A phenylalanine in a loop is the only aromatic residue at the binding site of this target, an anti-sigma factor antagonist from Actinoplanes (possibly a single domain of it). Nearby helices add many aliphatic side chains. The binder is a 65-residue, three-helix miniprotein.

Target sequence: MTGSFAVSKHDDGAGVIRLAVRGEIDDEVSDALAEIVANAAAQPGVTMLVIDLEKVRFLAAAGIRALLEGRAAALQHGRAYQVVNPRGVVHGVLATTGLLSLFQTTVRRAPASRARLGS

Starting binder: SSELEEKLVEALFDYLKIAFKYGIDISPLISALKKYGFPDLEKYSEEEIREILRKIAEEIIRNAQ

Here is the predicted structure of the unmutated complex.
Amino acid sequence: MTGSFAVSKHDDGAGVIRLAVRGEIDDEVSDALAEIVANAAAQPGVTMLVIDLEKVRFLAAAGIRALLEGRAAALQHGRAYQVVNPRGVVHGVLATTGLLSLFQTTVRRAPASRARLGS
Amino acid sequence: SSELEEKLVEALFDYLKIAFKYGIDISPLISALKKYGFPDLEKYSEEEIREILRKIAEEIIRNAQ
Repeated sequence: MTGSFAVSKHDDGAGVIRLAVRGEIDDEVSDALAEIVANAAAQPGVTMLVIDLEKVRFLAAAGIRALLEGRAAALQHGRAYQVVNPRGVVHGVLATTGLLSLFQTTVRRAPASRARLGS
Repeated sequence: SSELEEKLVEALFDYLKIAFKYGIDISPLISALKKYGFPDLEKYSEEEIREILRKIAEEIIRNAQ
């Protein structure tokens, strides 16, 4: 099935948490990925969440959804969010769908009370 | 492979559904579809859209090599 799906969490310092994802991201694992990302975004002291796709071999639509939900969660907690290192067909999917710039551009919403007007 | 190609076709097709849910601009995917002569998606059945997406999937696989 989705043989080696895994996520490793790395503390890169200065509040930067890197989630190194590997394997194939399909319907079976996408909810788990979204939950892992949301939990990391909620941790105290996080300033930036980096989703590293270097070892991801395939990204289904549900995986794209998980990355988008993760982005929304990070921004709701006032964290910067970036997706990095898409390779091969994963890069092709993100480029063709126009998501490459959305995911690779670092975005941050201020973690102040007035920043809670939307997602 | 034809298995990878079919997985990519379904990923792109399902992405269209997600794009509407999240309000994502699909113009980049529309532009890719236009390269194969299909400028008006409303004229085509789901099966026809999948055939166009297959051409895009083939290109993605080629470019990944």

However plausible they seem, all structures and binding effects here are computed, not measured. Every edit is made in the binder, and each mutant is built on and compared with the best design so far, initially the starting binder.

## Mutant 1

Lys7, in helix 1, forms a salt bridge with target Glu24 and rests against target Phe58. Ala32, in helix 2, grazes target Thr96. Is Lys7Leu with Ala32Gly predicted to bind worse?

Result: Yes, far worse, and no reliable complex emerges. Leucine cannot form the salt bridge and glycine may loosen helix 2, but neither effect is isolated.

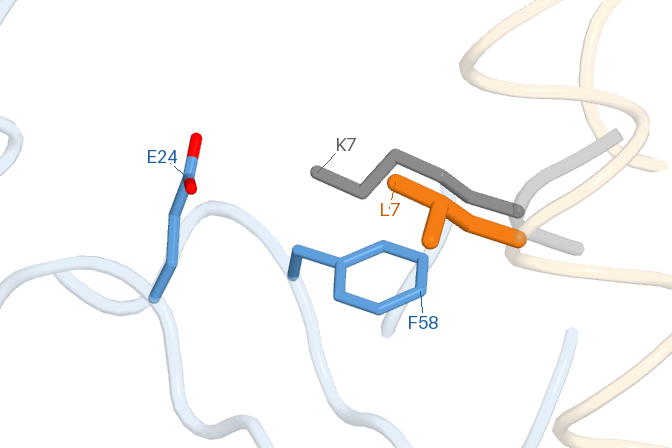
Lys7Leu beside target Glu24 and Phe58, with the old side chain gray, the new one orange and target residues blue. These views use one predicted model apiece and draw its polar contacts as dashes; the discussion ignores those that don't recur across predictions.

## Mutant 2

Leu29, in helix 2, shares a backbone-to-backbone hydrogen bond with target Thr96. Ile60, in helix 3, lies against target Val89, Gly92 and Val93. Is Leu29Ser with Ile60Val expected to at least match the best design so far?

Result: No, it falls far short, and its placement is uncertain. Serine retains the backbone groups, so lost hydrophobic bulk at either position seems the likelier cause.

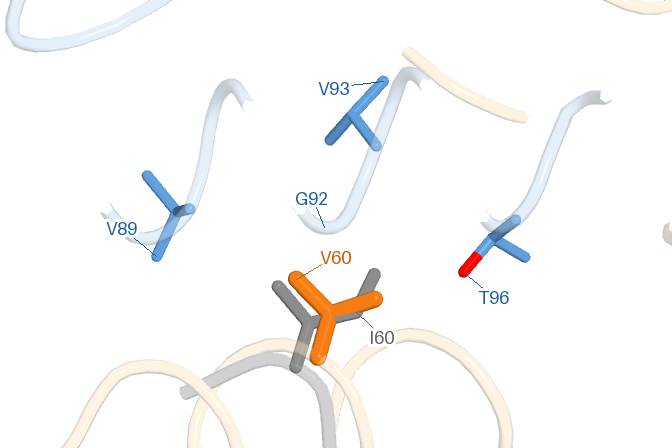
Ile60Val with target Val89, Gly92, Val93 and Thr96.

## Mutant 3

In helix 1, Lys7 pairs with target Glu24 and meets Phe58, while Leu8 touches target Phe58 and Val89. How do Lys7Pro and Leu8Ile affect predicted binding strength?

Result: It is about unchanged, so the starting binder stays. Pro7 keeps only target Phe58, Ile8 keeps only Val89, and binder Leu4 loses Phe58. The salt bridge appears dispensable, and proline may be tolerated because it sits fairly early in the helix.

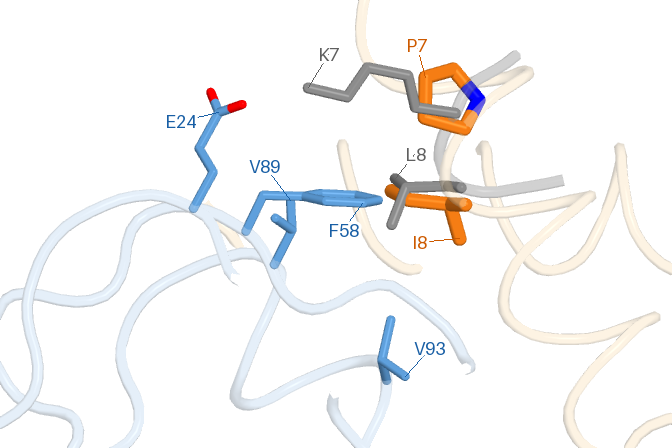
Leu8Ile and Lys7Pro with target Glu24, Phe58, Val89 and Val93.

## Mutant 4

Lys7 reaches target Glu24 and Phe58, and Ala64, in helix 3, nestles against target Gly88 and Val89. Do Lys7Phe and Ala64Tyr improve predicted binding?

Result: No, it is far worse, with no trustworthy model of the complex. Tyrosine may be too large where alanine approaches a glycine so closely, though Phe7 could contribute.

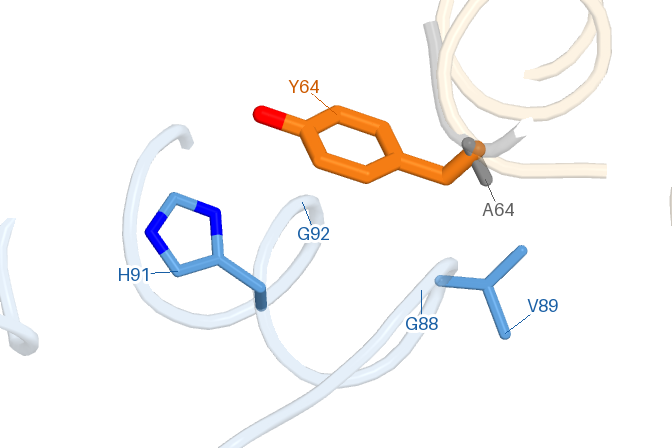
Ala64Tyr, laid onto the earlier design's pose, with target Gly88, Val89, His91 and Gly92.

## Mutant 5

Ala11, in helix 1, touches target Ala60, while Ile26, in a loop, has no lasting target contact. Should we expect Ala11Glu with Ile26Pro to bind worse?

Result: Yes, the prediction is worse. Glu11 keeps target Ala60, adds Phe58 and hydrogen-bonds to the backbone of Ala61, while Pro26 stays off the target. The cost of partly burying a charge, or of reshaping the loop, may outweigh these additions.

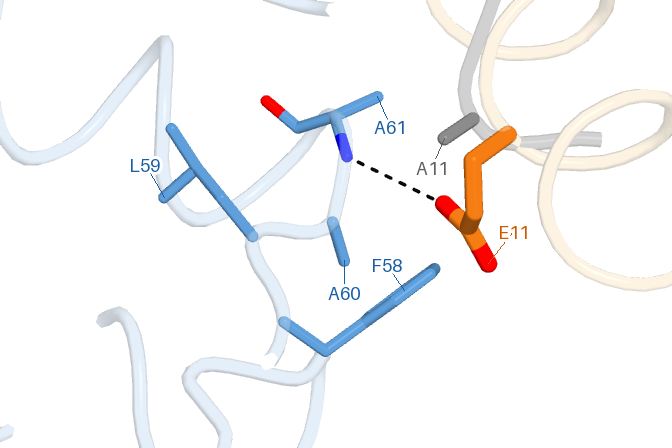
Ala11Glu with target Phe58, Leu59, Ala60 and Ala61.

## Mutant 6

Tyr22, in helix 1, leans on target Arg65 and hydrogen-bonds to Glu69. Pro28, in helix 2, fits against target Thr97 and Gly98. Does Tyr22Phe with Pro28Arg hold its own in predicted binding?

Result: No, it falls far short. Phe22, lacking the hydroxyl, has no persistent target contact, and Arg28 retains only Gly98. A long, flexible side chain may be a poor substitute for proline's compact ring, but the two losses cannot be separated.

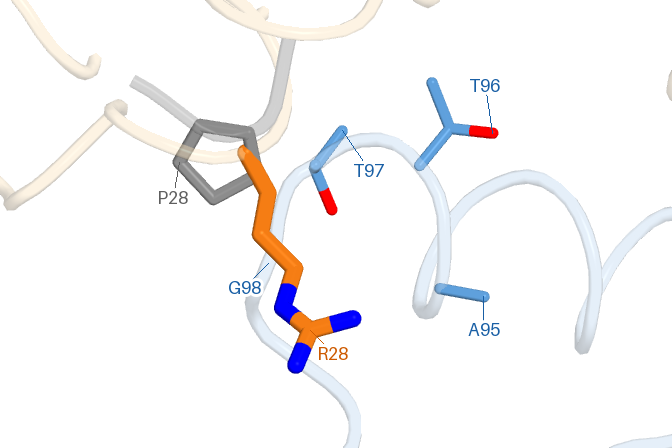
Pro28Arg with target Ala95, Thr96, Thr97 and Gly98.

## Mutant 7

Tyr22 engages target Arg65 and Glu69, and Pro28 meets target Thr97 and Gly98. What do Tyr22Ile and Pro28Leu do to predicted binding strength?

Result: It decreases greatly. Ile22 disengages from the target, and Leu28 touches only Gly98. Uncharged leucine loses Thr97 just as arginine does, suggesting that shape matters more than charge at position 28.

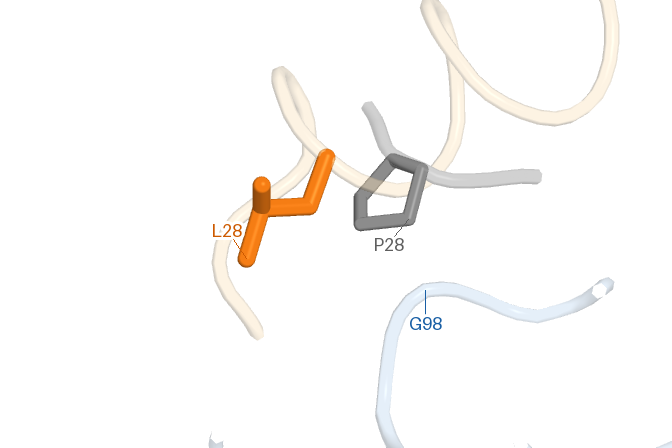
Pro28Leu with target Gly98, the old binder laid onto the new pose.

## Mutant 8

Ile24, in the binder's loop after helix 1, touches target Leu68, and Pro28 sits against target Thr97 and Gly98. Is Ile24Ala with Pro28Met modelled to bind better?

Result: No, far worse, and the binder cannot be placed with confidence. Alanine may be too short to reach target Leu68. Losing Pro28 is again suspect, this time with Tyr22 retained.

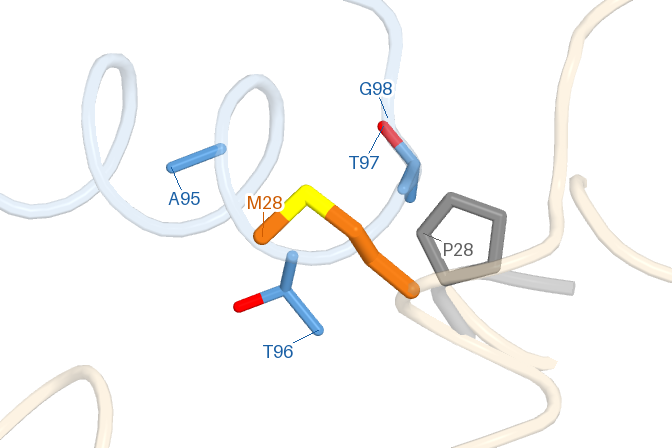
Pro28Met with target Ala95, Thr96, Thr97 and Gly98.

## Mutant 9

Leu4 and Leu8, a turn apart in helix 1, both touch target Phe58 and Val89. Will Leu4Ile with Leu8Val bind worse in the prediction?

Result: No, about equally, and neither edit is kept. Ile4 holds only target Phe58, and Val8 merely brushes Phe58 and Val93. This patch seems to tolerate lighter coverage by branched side chains.

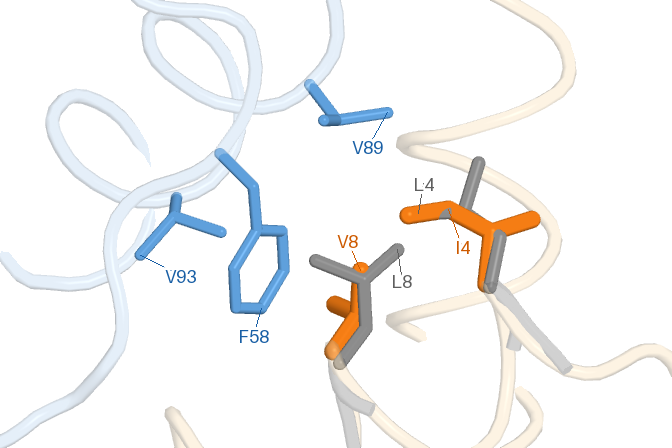
Leu8Val and Leu4Ile with target Phe58, Val89 and Val93.

## Mutant 10

Leu12, in helix 1, skims target Thr97, and Ile60 covers target Val89, Gly92 and Val93. Is Leu12Gln with Ile60Val predicted to be at least as good as the best design so far?

Result: No, it is far behind, with no dependable binding arrangement. Both mutants containing Val60 fare badly, hinting that isoleucine's extra carbon matters. Polar Gln12 might also disturb the binder's core.

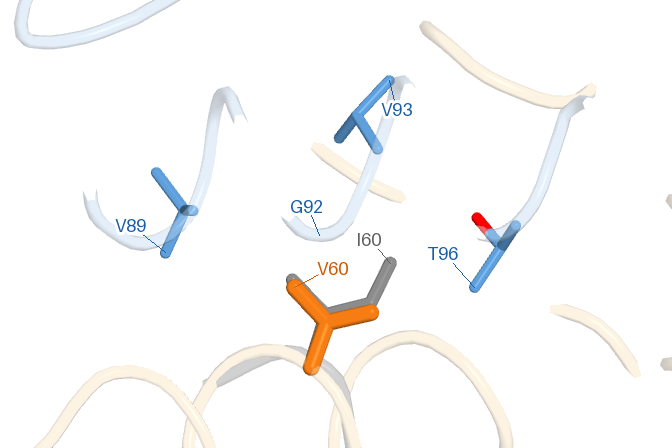
Ile60Val beside target Val89, Gly92, Val93 and Thr96.

## Mutant 11

Leu4 rests on target Phe58 and Val89, while Ile56, in helix 3, only just reaches target Thr96. What is the computed impact of Leu4Trp with Ile56Thr on binding strength?

Result: It drops sharply, and the complex is unresolved. Tryptophan may not fit leucine's space, or threonine may weaken the hydrophobic packing of helix 3.

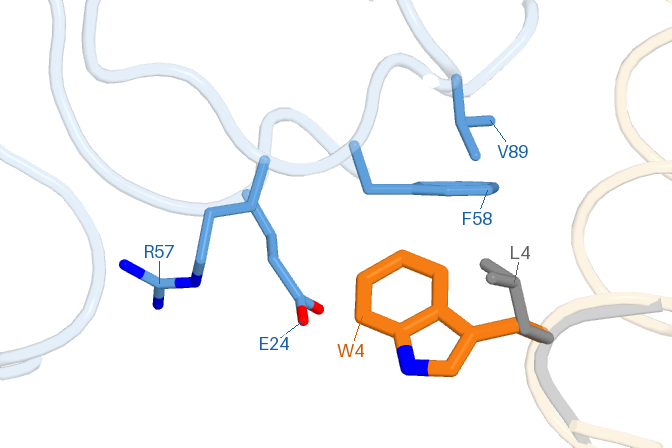
Leu4Trp with target Glu24, Arg57, Phe58 and Val89.

## Mutant 12

Leu4 contacts target Phe58 and Val89, and Ile18, further along helix 1, contacts target Ala61. Do Leu4Trp and Ile18Trp raise predicted binding?

Result: No, it is far worse. Trp4 meets target Arg57 and Phe58, Trp18 trades Ala61 for Arg65 and Leu68, and both Trp4 and binder Leu8 lack the Val89 contact. The large rings may push helix 1 out of its seat.

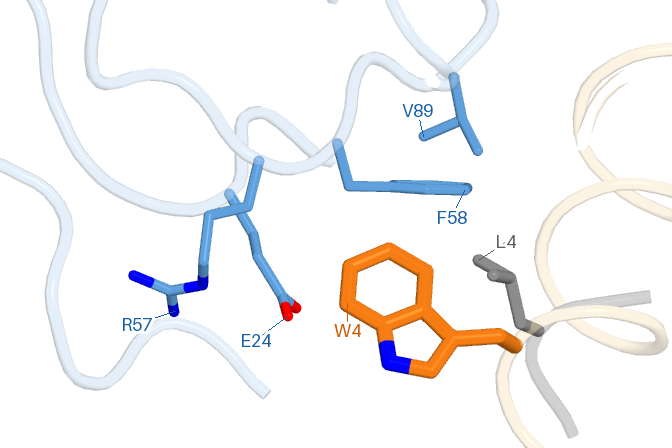
Leu4Trp beside target Glu24, Arg57, Phe58 and Val89.

## Mutant 13

Leu8 touches target Phe58 and Val89. Tyr15, midway along helix 1, lies against target Ile64, Thr97 and Leu99 and hydrogen-bonds to the backbone of Thr97. Is Leu8Thr with Tyr15Phe expected to bind worse?

Result: No, it is predicted to bind better and becomes the best design so far, carrying both edits forward. Phe15 keeps all three neighbours without the hydrogen bond, Thr8 lightly touches target Phe58, Val89 and Val93, and binder Asp14 gains target Ala61. A plain ring may suit this largely nonpolar patch by avoiding a buried hydroxyl, though neither edit can be credited alone.

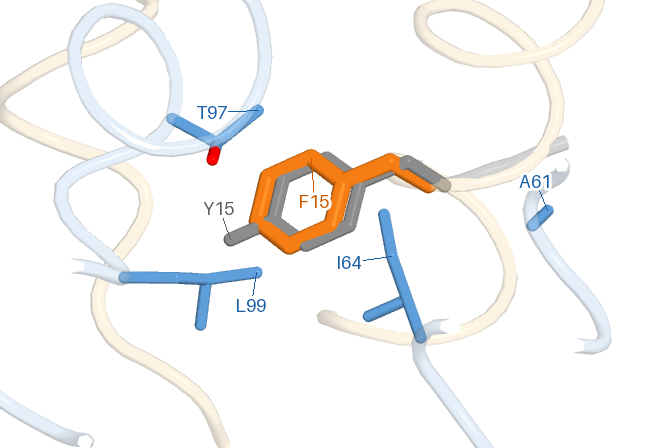
Tyr15Phe with target Ala61, Ile64, Thr97 and Leu99.

## Mutant 14

Lys7 still contacts target Glu24 and Phe58, and Asp14, in helix 1, now touches target Ala61. Does Lys7Tyr with Asp14Glu reach the predicted standard of the best design so far?

Result: Yes, it roughly matches it, but is not carried forward. Tyr7 keeps target Phe58 without the salt bridge, and Glu14 keeps Ala61. Binder Ile18 shifts from target Ala61 to Arg65, and binder Tyr22 loses both Arg65 and its hydrogen bond to Glu69. Those Tyr22 contacts therefore seem nonessential, which turns suspicion in mutants 6 and 7 toward the loss of Pro28.

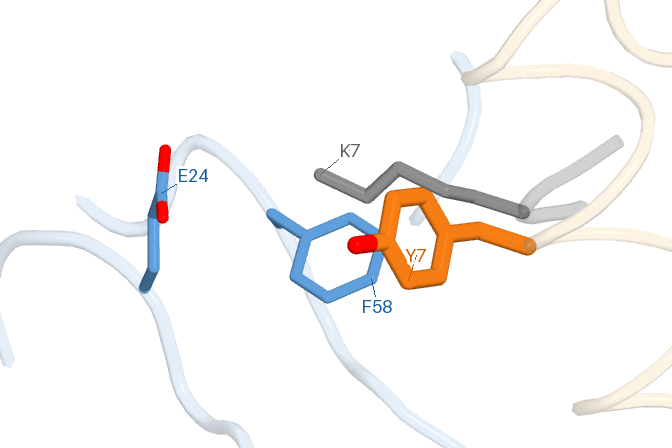
Lys7Tyr with target Glu24 and Phe58.

## Mutant 15

Lys7 pairs with target Glu24 beside Phe58, whereas Leu33, in helix 2, makes no regular target contact. How does predicted binding strength respond to Lys7Arg with Leu33Met?

Result: It increases, and both edits join the best design so far. Arg7 has the same partners as lysine, and Met33 stays clear of the target, so the contacts do not explain the gain. Arginine's flat charged group may suit a carboxylate beside an aromatic ring, or methionine may improve internal packing.

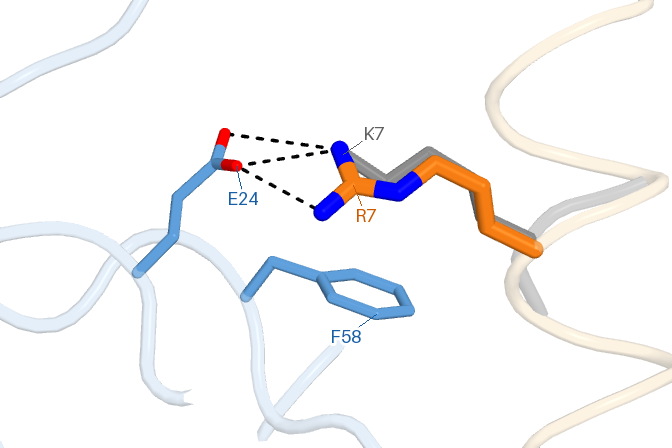
Lys7Arg with target Glu24 and Phe58.

## Mutant 16

Neither Tyr36, in helix 2, nor Lys43, in a loop, touches the target consistently. Are Tyr36His and Lys43Val predicted to improve binding?

Result: No, it is far worse, and both edits are dropped. Neither new residue engages the target, so contacts offer no explanation. A disturbed binder fold is one possibility.

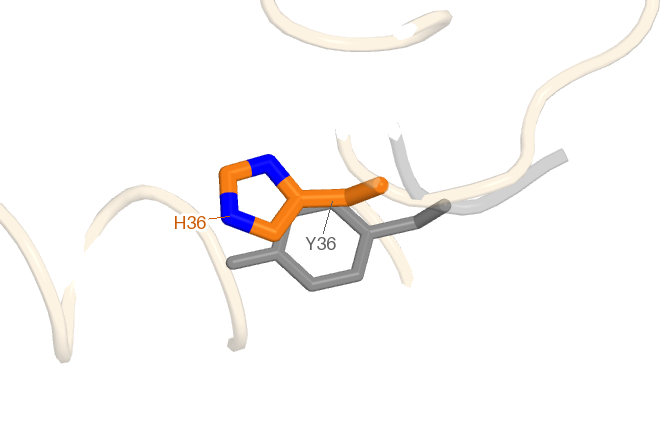
Tyr36His, with no target residue close enough to be drawn.

## What the target wants

The overall best is mutant 15, carrying Lys7Arg, Leu8Thr, Tyr15Phe and Leu33Met. Its interface is modelled confidently, and it is predicted to bind far better than the starting binder.

Final binder: SSELEERTVEALFDFLKIAFKYGIDISPLISAMKKYGFPDLEKYSEEEIREILRKIAEEIIRNAQ

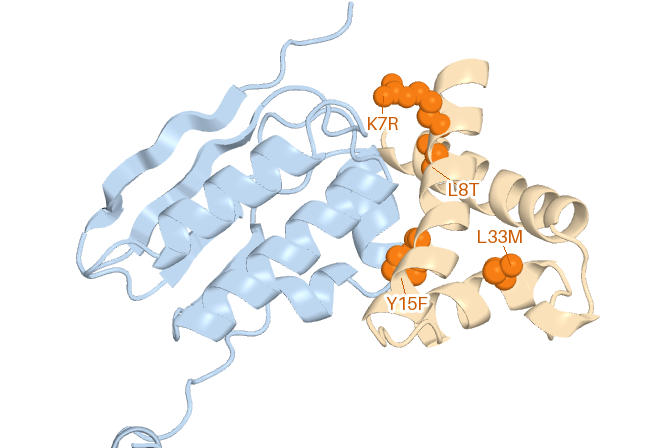
The whole final complex, with the target pale blue, the binder pale orange and side chains that differ from the start as orange spheres.

Because edits come in pairs, every single-position preference is an inference. In helix 1, the predictions favor a nonpolar ring at position 15 against target Ile64, Thr97 and Leu99, and medium aliphatic residues at 4 and 18, beside target Phe58 and Ala61. Position 8 accepts smaller branched residues. Arginine at 7 pairs with target Glu24, although that salt bridge and the hydrogen bond from binder Tyr22 to target Glu69 appear optional.

Elsewhere, they favor keeping binder Ile24 against target Leu68, compact Pro28 against Thr97 and Gly98, Leu29 with its backbone bond to Thr96, Ile60 over Val89, Gly92 and Val93, and small Ala64 beside Gly88.

They argue against tryptophan at binder position 4, bulk at 64, shortening 60 and replacing Pro28. Extra contacts do not guarantee a predicted gain, and even residues away from the target should be changed with care.